Researcher: The target is a CENP-V/GFA domain-containing protein from Sphingomonadales, possibly just one domain of it, and the binder is a 94-residue minibinder.

Target sequence: MSRIMTGGCQCGRVRYSVVVTDDDAYLCHFRMCQRATGGVFAALKQVPRDAVTWTTREPDRHASSEIAHRGFCAVCGTPLTYEGNGSDNMDLTVGSFDDAHRLRPVGHFGVESRHQAWIELVLLPEKRTRDLPNIVSQWMETRGHVPD

Starting binder sequence: DPYPYKVTLALANGENEVLEIEKFRSSDLKEAKAEMLRRALRLLRESKEPEATVVAAVSYREKGEYRSKPLVIEGKQGSGGKPVPVEIRNNLDD

Co-folded model of the target and the binder:
């Protein structure tokens, strides 16, 4: 069943609606994916280009290689897309979806560059945000509550 | 390309399930925008849902750059149980 999902950048300047046919996403371990998103991998969902509606404005774009462009918000820095030149598809960053928790990874690409130690994170100390008093104090002083 | 302006419309219910998709192409941007609006309003008017949304865009290339001009119409239940437009958002003029 097709559904509309929504998403966008942190500051709200760039927003989208997208028609999706499944909840499948993938992990991209290529070094360019890592650098473009600042993560150990990029979580991406491939969709047809014409399934995406930019409901506020289109993202800012740069040529990330000879074969692709990447979209982002130039104001807040949120990475939003990977777009192969001439492709009928594009990828949206999973982290930019409003309901990212619906999406699930179904594959890994670029595994020769995978940072395995960052994927196997068991037995590390854990803290909730409420256990970080300096951060909580800063948000309470500025916004009056801790944002999500 | 004799028809460079591609239009896609999706009608979804209040649970964001897609009910209808329409696609067409046009040789003229102003006519594509006008027909997109007419189809969006028709899709909403003919919907049997108590709440519905039409999400649409015209897409094209201009000087090598991809462009998308959106239209979003939200409808809520009115007289007779059919959705009527309560909000229209677009960036057709930028």
């Amino acid at each position: 069943m097709s559904r509309i999902m929504t998403g966008g950048c942190q500051c709200g300047r760039v927003r989208y609606s997208v028609v999706v046919t499944d909840d499948d996403a993938y992990l991209c371990h290529f070094r360019m994916c890592q650098r473009a998103t600042g993560g150990v991998f990029a979580a991406l969902k491939q969709v047809p280009r014409d399934a995406v509606t930019w409901t506020t404005r289109e993202p800012d774009r740069h040529a990330s290689s000879e074969i692709a462009h990447r979209g982002f918000c130039a104001v807040c820095g949120t990475p939003l897309t990977y777009e192969g030149n001439g492709s009928d598809n594009m990828d949206l960053t999973v982290g930019s979806f409003d309901d990212a928790h619906r999406l699930r990874p179904v594959g890994h690409f670029g595994v020769e560059s995978r940072h395995q130690a960052w994927i196997e994170l068991v037995l590390l100390p854990e803290k909730r945000t409420r256990d970080l008093p300096n951060i909580v104090s800063q948000w309470m002083e500025t916004r009056g509550h801790v944002p999500d | 390309d004799p028809y460079p302006y591609k239009v896609t419309l999706a009608l979804a219910n209040g649970e964001n399930e897609v009910l209808e998709i329409e696609k067409f192409r046009s040789s003229d941007l102003k006519e594509a925008k006008a027909e997109m609006l007419r189809r969006a309003l028709r899709l909403l008017r003919e919907s049997k849902e108590p709440e519905a949304t039409v999400v649409a865009a015209v897409s094209y290339r201009e000087k090598g750059e991809y462009r998308s001009k959106p239209l979003v119409i939200e409808g809520k239940q009115g007289s007779g149980g059919k959705p009527v437009p309560v909000e229209i958002r677009n960036n057709l003029d930028d």

Where is the site?

Modeller: It covers the target's N-terminal segment, M1 to I4, and the stretch from R49 to E58, along with neighbours such as V19 and R61. All the structures and changes in binding here come from computation, not measurement. Each design is compared with its parent, the best design up to that point.

Researcher: If N16Q/Y66P were the only difference from the starting binder, would predicted binding remain the same?

Modeller: No, it would fall sharply. In the parent, the binder's loop residue N16 forms a backbone-to-backbone hydrogen bond with target I4 and packs against it, while Y66, on the fourth strand, lies against target R49. The variant has no reliable pose. Proline lacks a backbone NH and may disrupt the strand, but the two effects can't be separated.

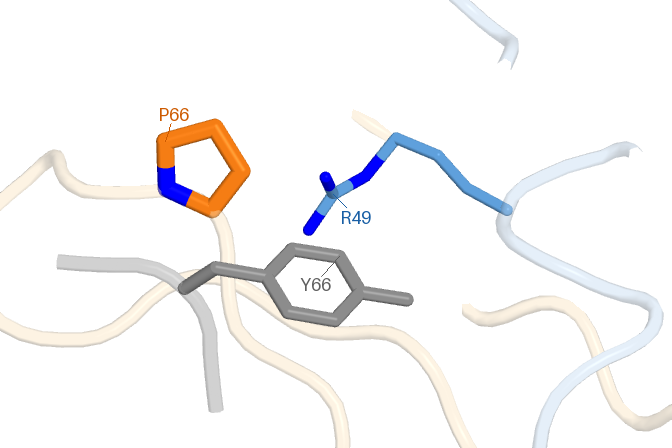
Y66P near target R49, with the variant laid onto the parent's pose; the old side chain is gray, the new one orange and the target's residues blue. Dashes in these pictures mark polar contacts in a single prediction; the text follows the consensus of the predictions, so the two can differ.

Researcher: Is the target predicted to be bound less tightly after Y66M?

Modeller: No, about equally tightly. Methionine gives up the tyrosine's packing against target R49 and only grazes target E58 and R61. The aromatic ring seems dispensable in this parent, but the swap gains nothing and isn't kept.

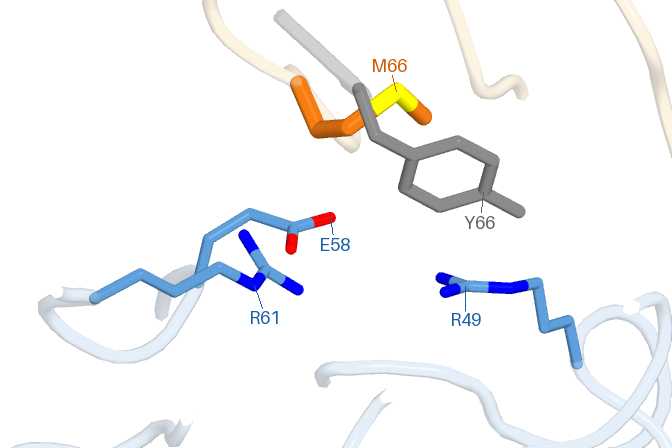
Y66M with target R49, E58 and R61.

Researcher: Is A56M/E65Q expected to increase the binder's affinity for the target?

Modeller: No, a large decrease is expected. Binder A56, on the third strand, only brushes target T53, and E65, on the fourth, has no lasting contact. The variant can't be placed with confidence. Methionine may be too bulky for the alanine's space, though these sparse contacts don't establish a cause.

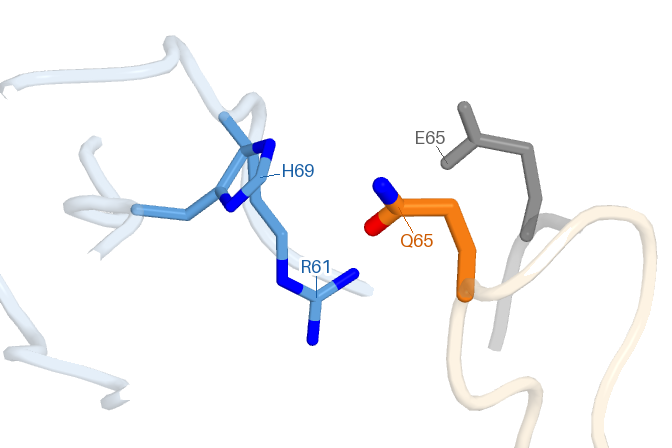
E65Q with target R61 and H69.

Researcher: Does S68I improve predicted binding, or is it a liability?

Modeller: It's a serious liability. Binder S68, on the fourth strand, hydrogen-bonds through its backbone to target E58, and with isoleucine there is no dependable pose. Isoleucine has the same backbone groups, so I'd infer that its larger side chain fits poorly where the chains come close.

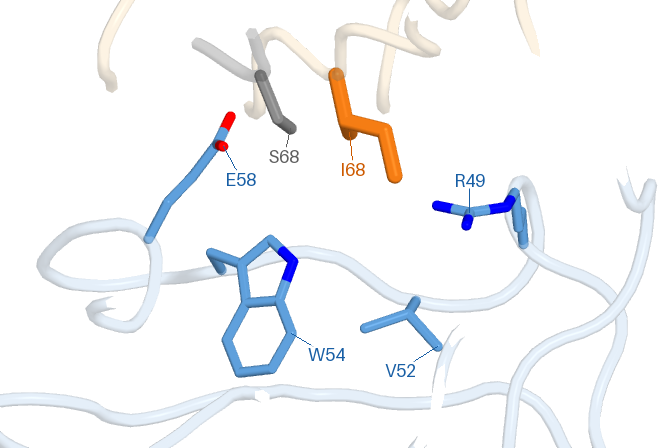
S68I with target R49, V52, W54 and E58.

Researcher: Should the E15R/R67I variant be considered a downgrade from the parent?

Modeller: Yes, a predicted downgrade. The backbone of binder E15, in a loop, hydrogen-bonds to target R3, and R67, on the fourth strand, just reaches target E58. The variant's pose is uncertain. Both mutations remove a charge opposite to that of the nearby target residue, which might matter, but either could be responsible.

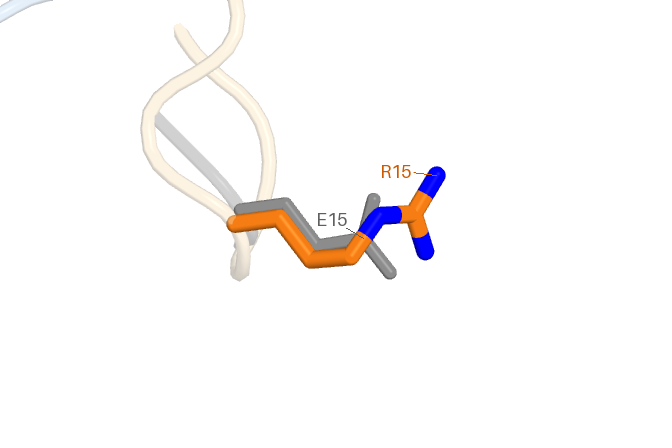
E15R, with no target residue close enough to be drawn.

Researcher: Is the A56Y/N91Y variant predicted to hold onto the target as well as before?

Modeller: No, far less well. Binder A56 and the loop residue N91 make only glancing contact with target T53 and T56, respectively, and with two tyrosines no trustworthy pose emerges. Crowding at binder position 56 would fit both this result and the methionine one, but each comes with another mutation.

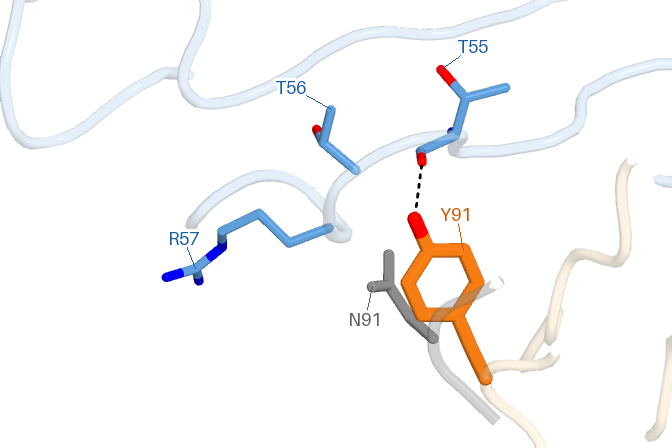
N91Y with target T55, T56 and R57.

Researcher: With A57S as the only change, would predicted binding stay the same?

Modeller: No, it would increase. On the binder's third strand, alanine lightly touches target T53, and serine lightly touches both V52 and T53. A small hydroxyl group may suit a spot beside threonine, but no new hydrogen bond appears, so the contacts explain little of the gain. This design becomes the parent.

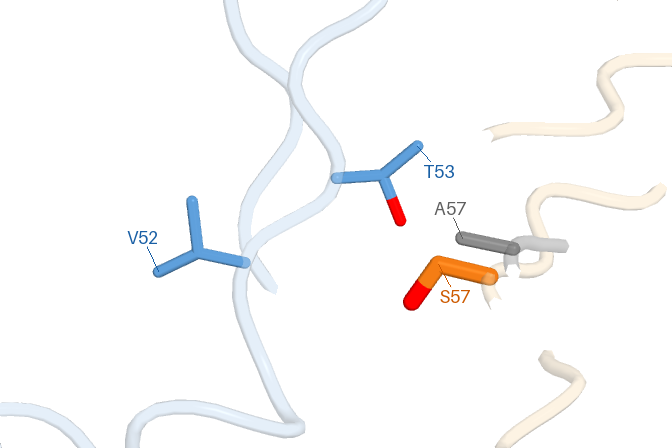
A57S with target V52 and T53.

Researcher: Do the predictions have the target bound less tightly after E17Q/S68R?

Modeller: Yes, much less tightly. In this parent, the binder's loop residue E17 skims target S2 and R3, and the backbone of S68 still bonds to target E58. The variant has no convincing pose. Arginine might seem a natural partner for that glutamate, but like isoleucine it is much bigger than serine. Poor fit is plausible again, although E17Q may contribute.

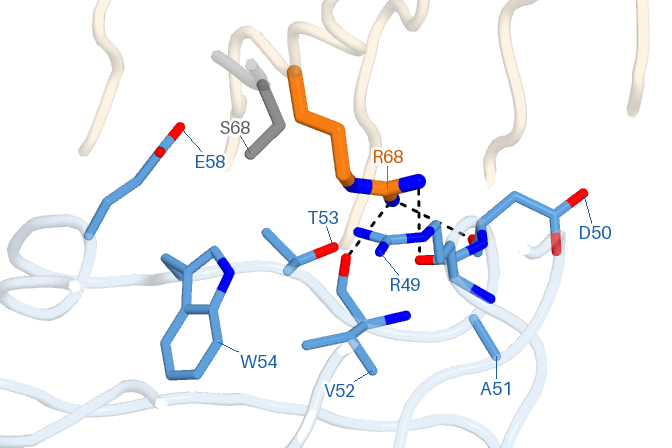
S68R with target R49, D50, A51, V52, T53, W54 and E58.

Researcher: Is the binder mutation R61F expected to raise affinity?

Modeller: No, essentially no change is expected. This third-strand arginine hydrogen-bonds to the backbone of target S87, but also sits near the like charge of target R49. Phenylalanine makes no persistent contact. Losing a bond and relieving a repulsion may roughly cancel, and the parent keeps its arginine.

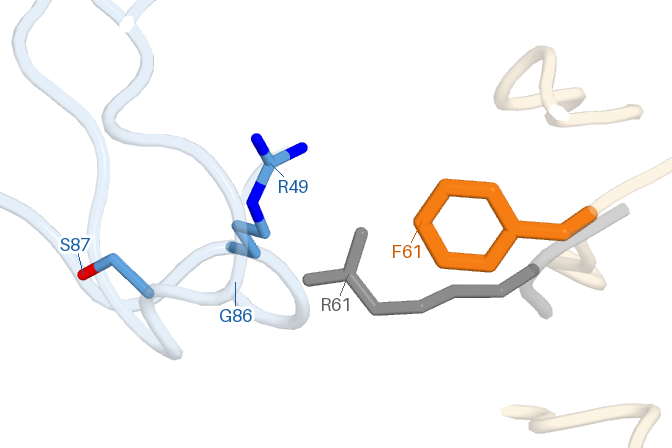
Binder mutation R61F with target R49, G86 and S87.

Researcher: Is N16T/V72M predicted to help binding or to hurt it?

Modeller: To hurt it badly. The parent has N16 paired with target I4, and V72, on the fourth strand, packed against target T55. The variant can't be positioned reliably. Threonine could alter the loop's shape, or methionine could fit poorly against T55; the result doesn't distinguish them.

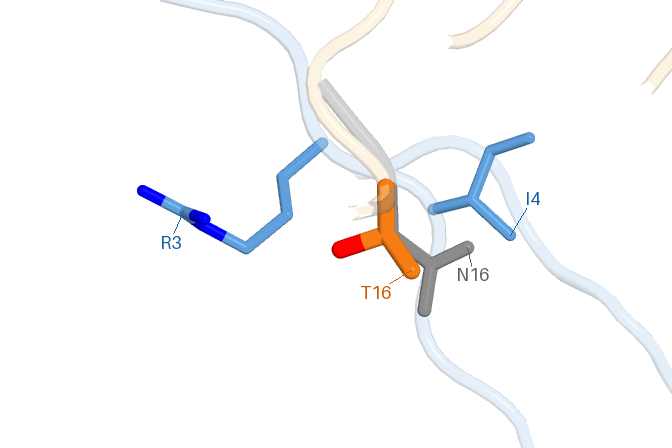
N16T with target R3 and I4.

Researcher: Would V72T count as a step down from the parent?

Modeller: Yes, it's a predicted step down. Valine rests against target T55, whereas threonine hardly reaches it. The two have nearly the same shape, with a hydroxyl replacing a methyl, so this contact probably favors a nonpolar surface. The binder keeps V72.

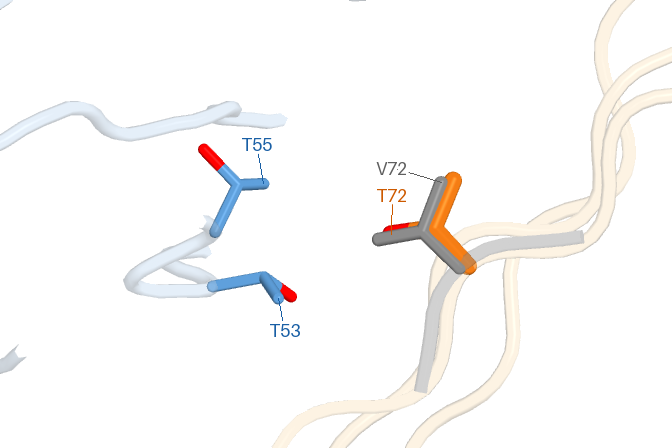
V72T with target T53 and T55.

Researcher: Does the N16L/Y66Q variant still hold onto the target as well in the predictions?

Modeller: No, it holds on much less well. The parent's contacts from N16 to target I4 and from Y66 to target R49 give way to an uncertain pose. Glutamine, threonine and leucine at binder position 16 all appear in designs predicted to be far weaker. Asparagine may support the loop shape needed for backbone pairing, but none of those replacements occurs alone.

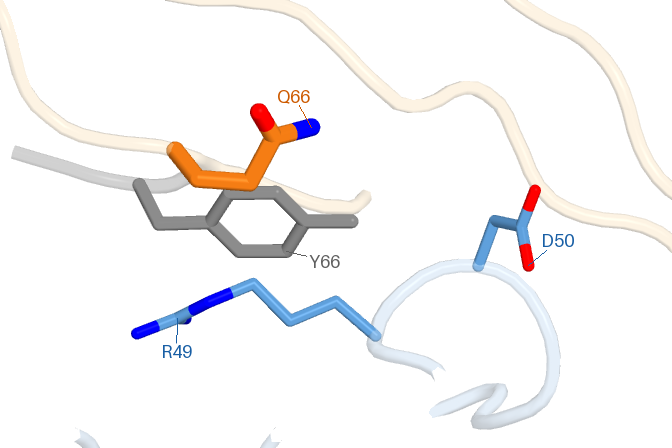
Y66Q near target R49 and D50, with the variant laid onto the parent's pose.

Researcher: If E20R/S59R were the only difference from the parent, would computed binding remain the same?

Modeller: No, it would increase greatly. Binder position 20, on the second strand, has no steady contact before or after. On the third strand, S59 has none either, but R59 packs against target D50. A long, positive side chain plausibly suits that aspartate, although no salt bridge appears.

The surroundings shift too. Binder Y66 gains packing against target R61, P70 rests on target T55 while losing W54, and the backbone bond from S68 to target E58 goes. Binder R61 is also no longer close to target R49. Neither mutation can take the credit alone, and both pass into the new parent.

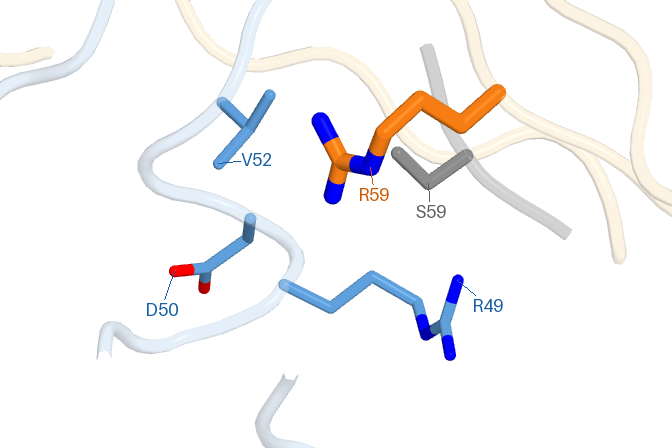
S59R with target R49, D50 and V52.

Researcher: Is the target predicted to be held less tightly after P70F?

Modeller: No, more tightly. On the binder's fourth strand, proline packs only against target T55, while phenylalanine spreads across W54, T55 and T56. Binder S57 also settles against target T53. The broad aromatic ring probably covers this patch better, and the design becomes the parent.

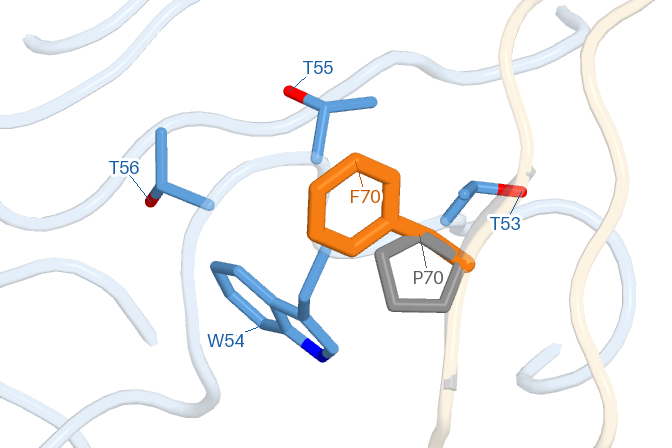
P70F with target T53, W54, T55 and T56.

Researcher: Should we expect A12G to increase affinity?

Modeller: No, it should stay about the same. Binder A12, on the first strand, packs against target I4, and without its methyl group little of that contact remains. Binder V18 picks up packing against I4, which may compensate. The parent keeps alanine.

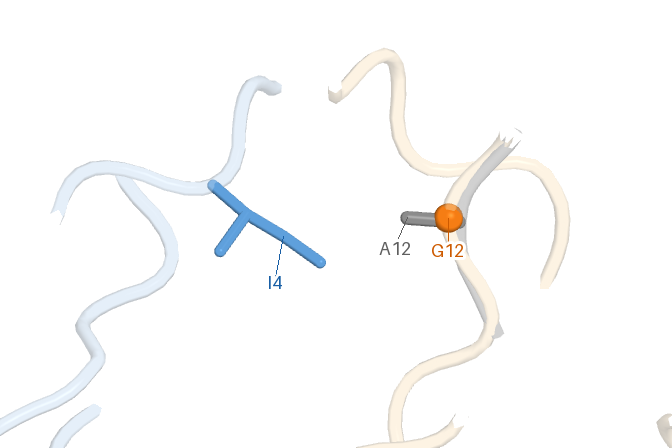
A12G with target I4.

Researcher: Is F70E an improvement in predicted binding, or a liability?

Modeller: A major liability. Glutamate packs against target T53 and W54, but loses the ring's contacts with T55 and T56 and brings a negative charge near target E58. Binder R59 also ends up near the like charge of target R49, and Y66 loses target R61. Binder V55 gains packing against target S17 and S68 regains its backbone bond to E58, apparently too little to offset the repulsion and lost nonpolar coverage. F70 stays.

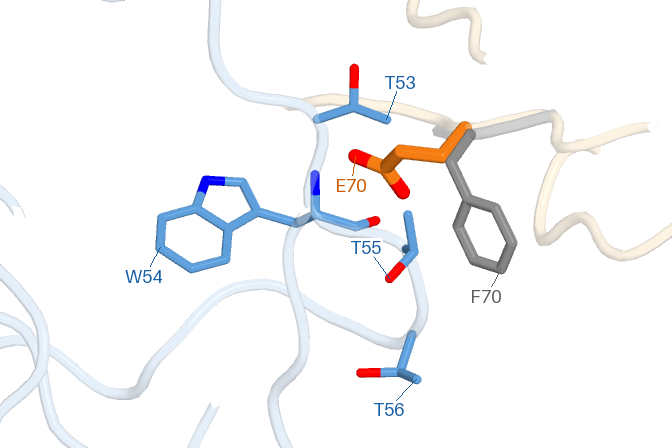
F70E with target T53, W54, T55 and T56.

Researcher: Which design is best overall?

Modeller: The one carrying E20R/A57S/S59R/P70F. It is predicted to bind far better than the starting binder, and its interface is modelled with confidence.

Final binder sequence: DPYPYKVTLALANGENEVLRIEKFRSSDLKEAKAEMLRRALRLLRESKEPEATVVASVRYREKGEYRSKFLVIEGKQGSGGKPVPVEIRNNLDD

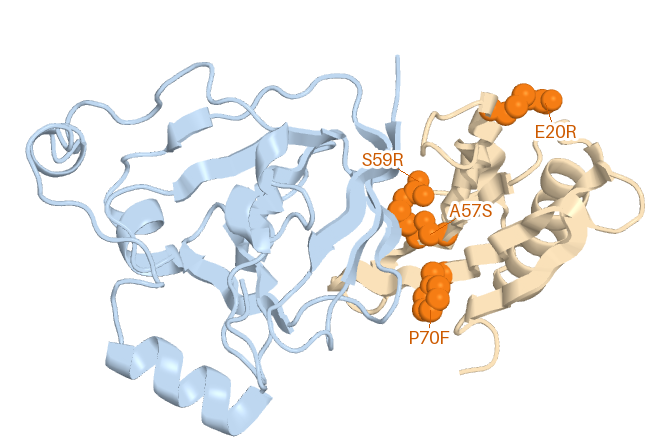
The whole final complex, with the target pale blue, the binder pale orange and the side chains that differ from the start as orange spheres.

Researcher: What does this target want from a binder?

Modeller: At the target's N-terminus, the predictions favor retaining the loop in which binder N16 and V18 pair with the backbones of target I4 and S2, and E15 bonds to R3. Near target D50, they favor positive side chains: binder K23 forms a salt bridge and R59 packs there, though R59's benefit is only seen together with R20.

Along target T53 to T56, they favor an aromatic ring at binder position 70, nonpolar valine at 72 and a small serine at 57, with V55 bridging target I4 and T53. Binder S68 and R89 add hydrogen bonds to target E58 and the T55 backbone. Binder positions 12, 61 and 66 each tolerate at least one replacement.

The predictions argue against a negative charge at binder position 70, a polar swap at 72 and bulk at 68. Less certainly, since those mutations never occur alone, they also argue against enlarging A56, replacing N16 or putting proline at 66.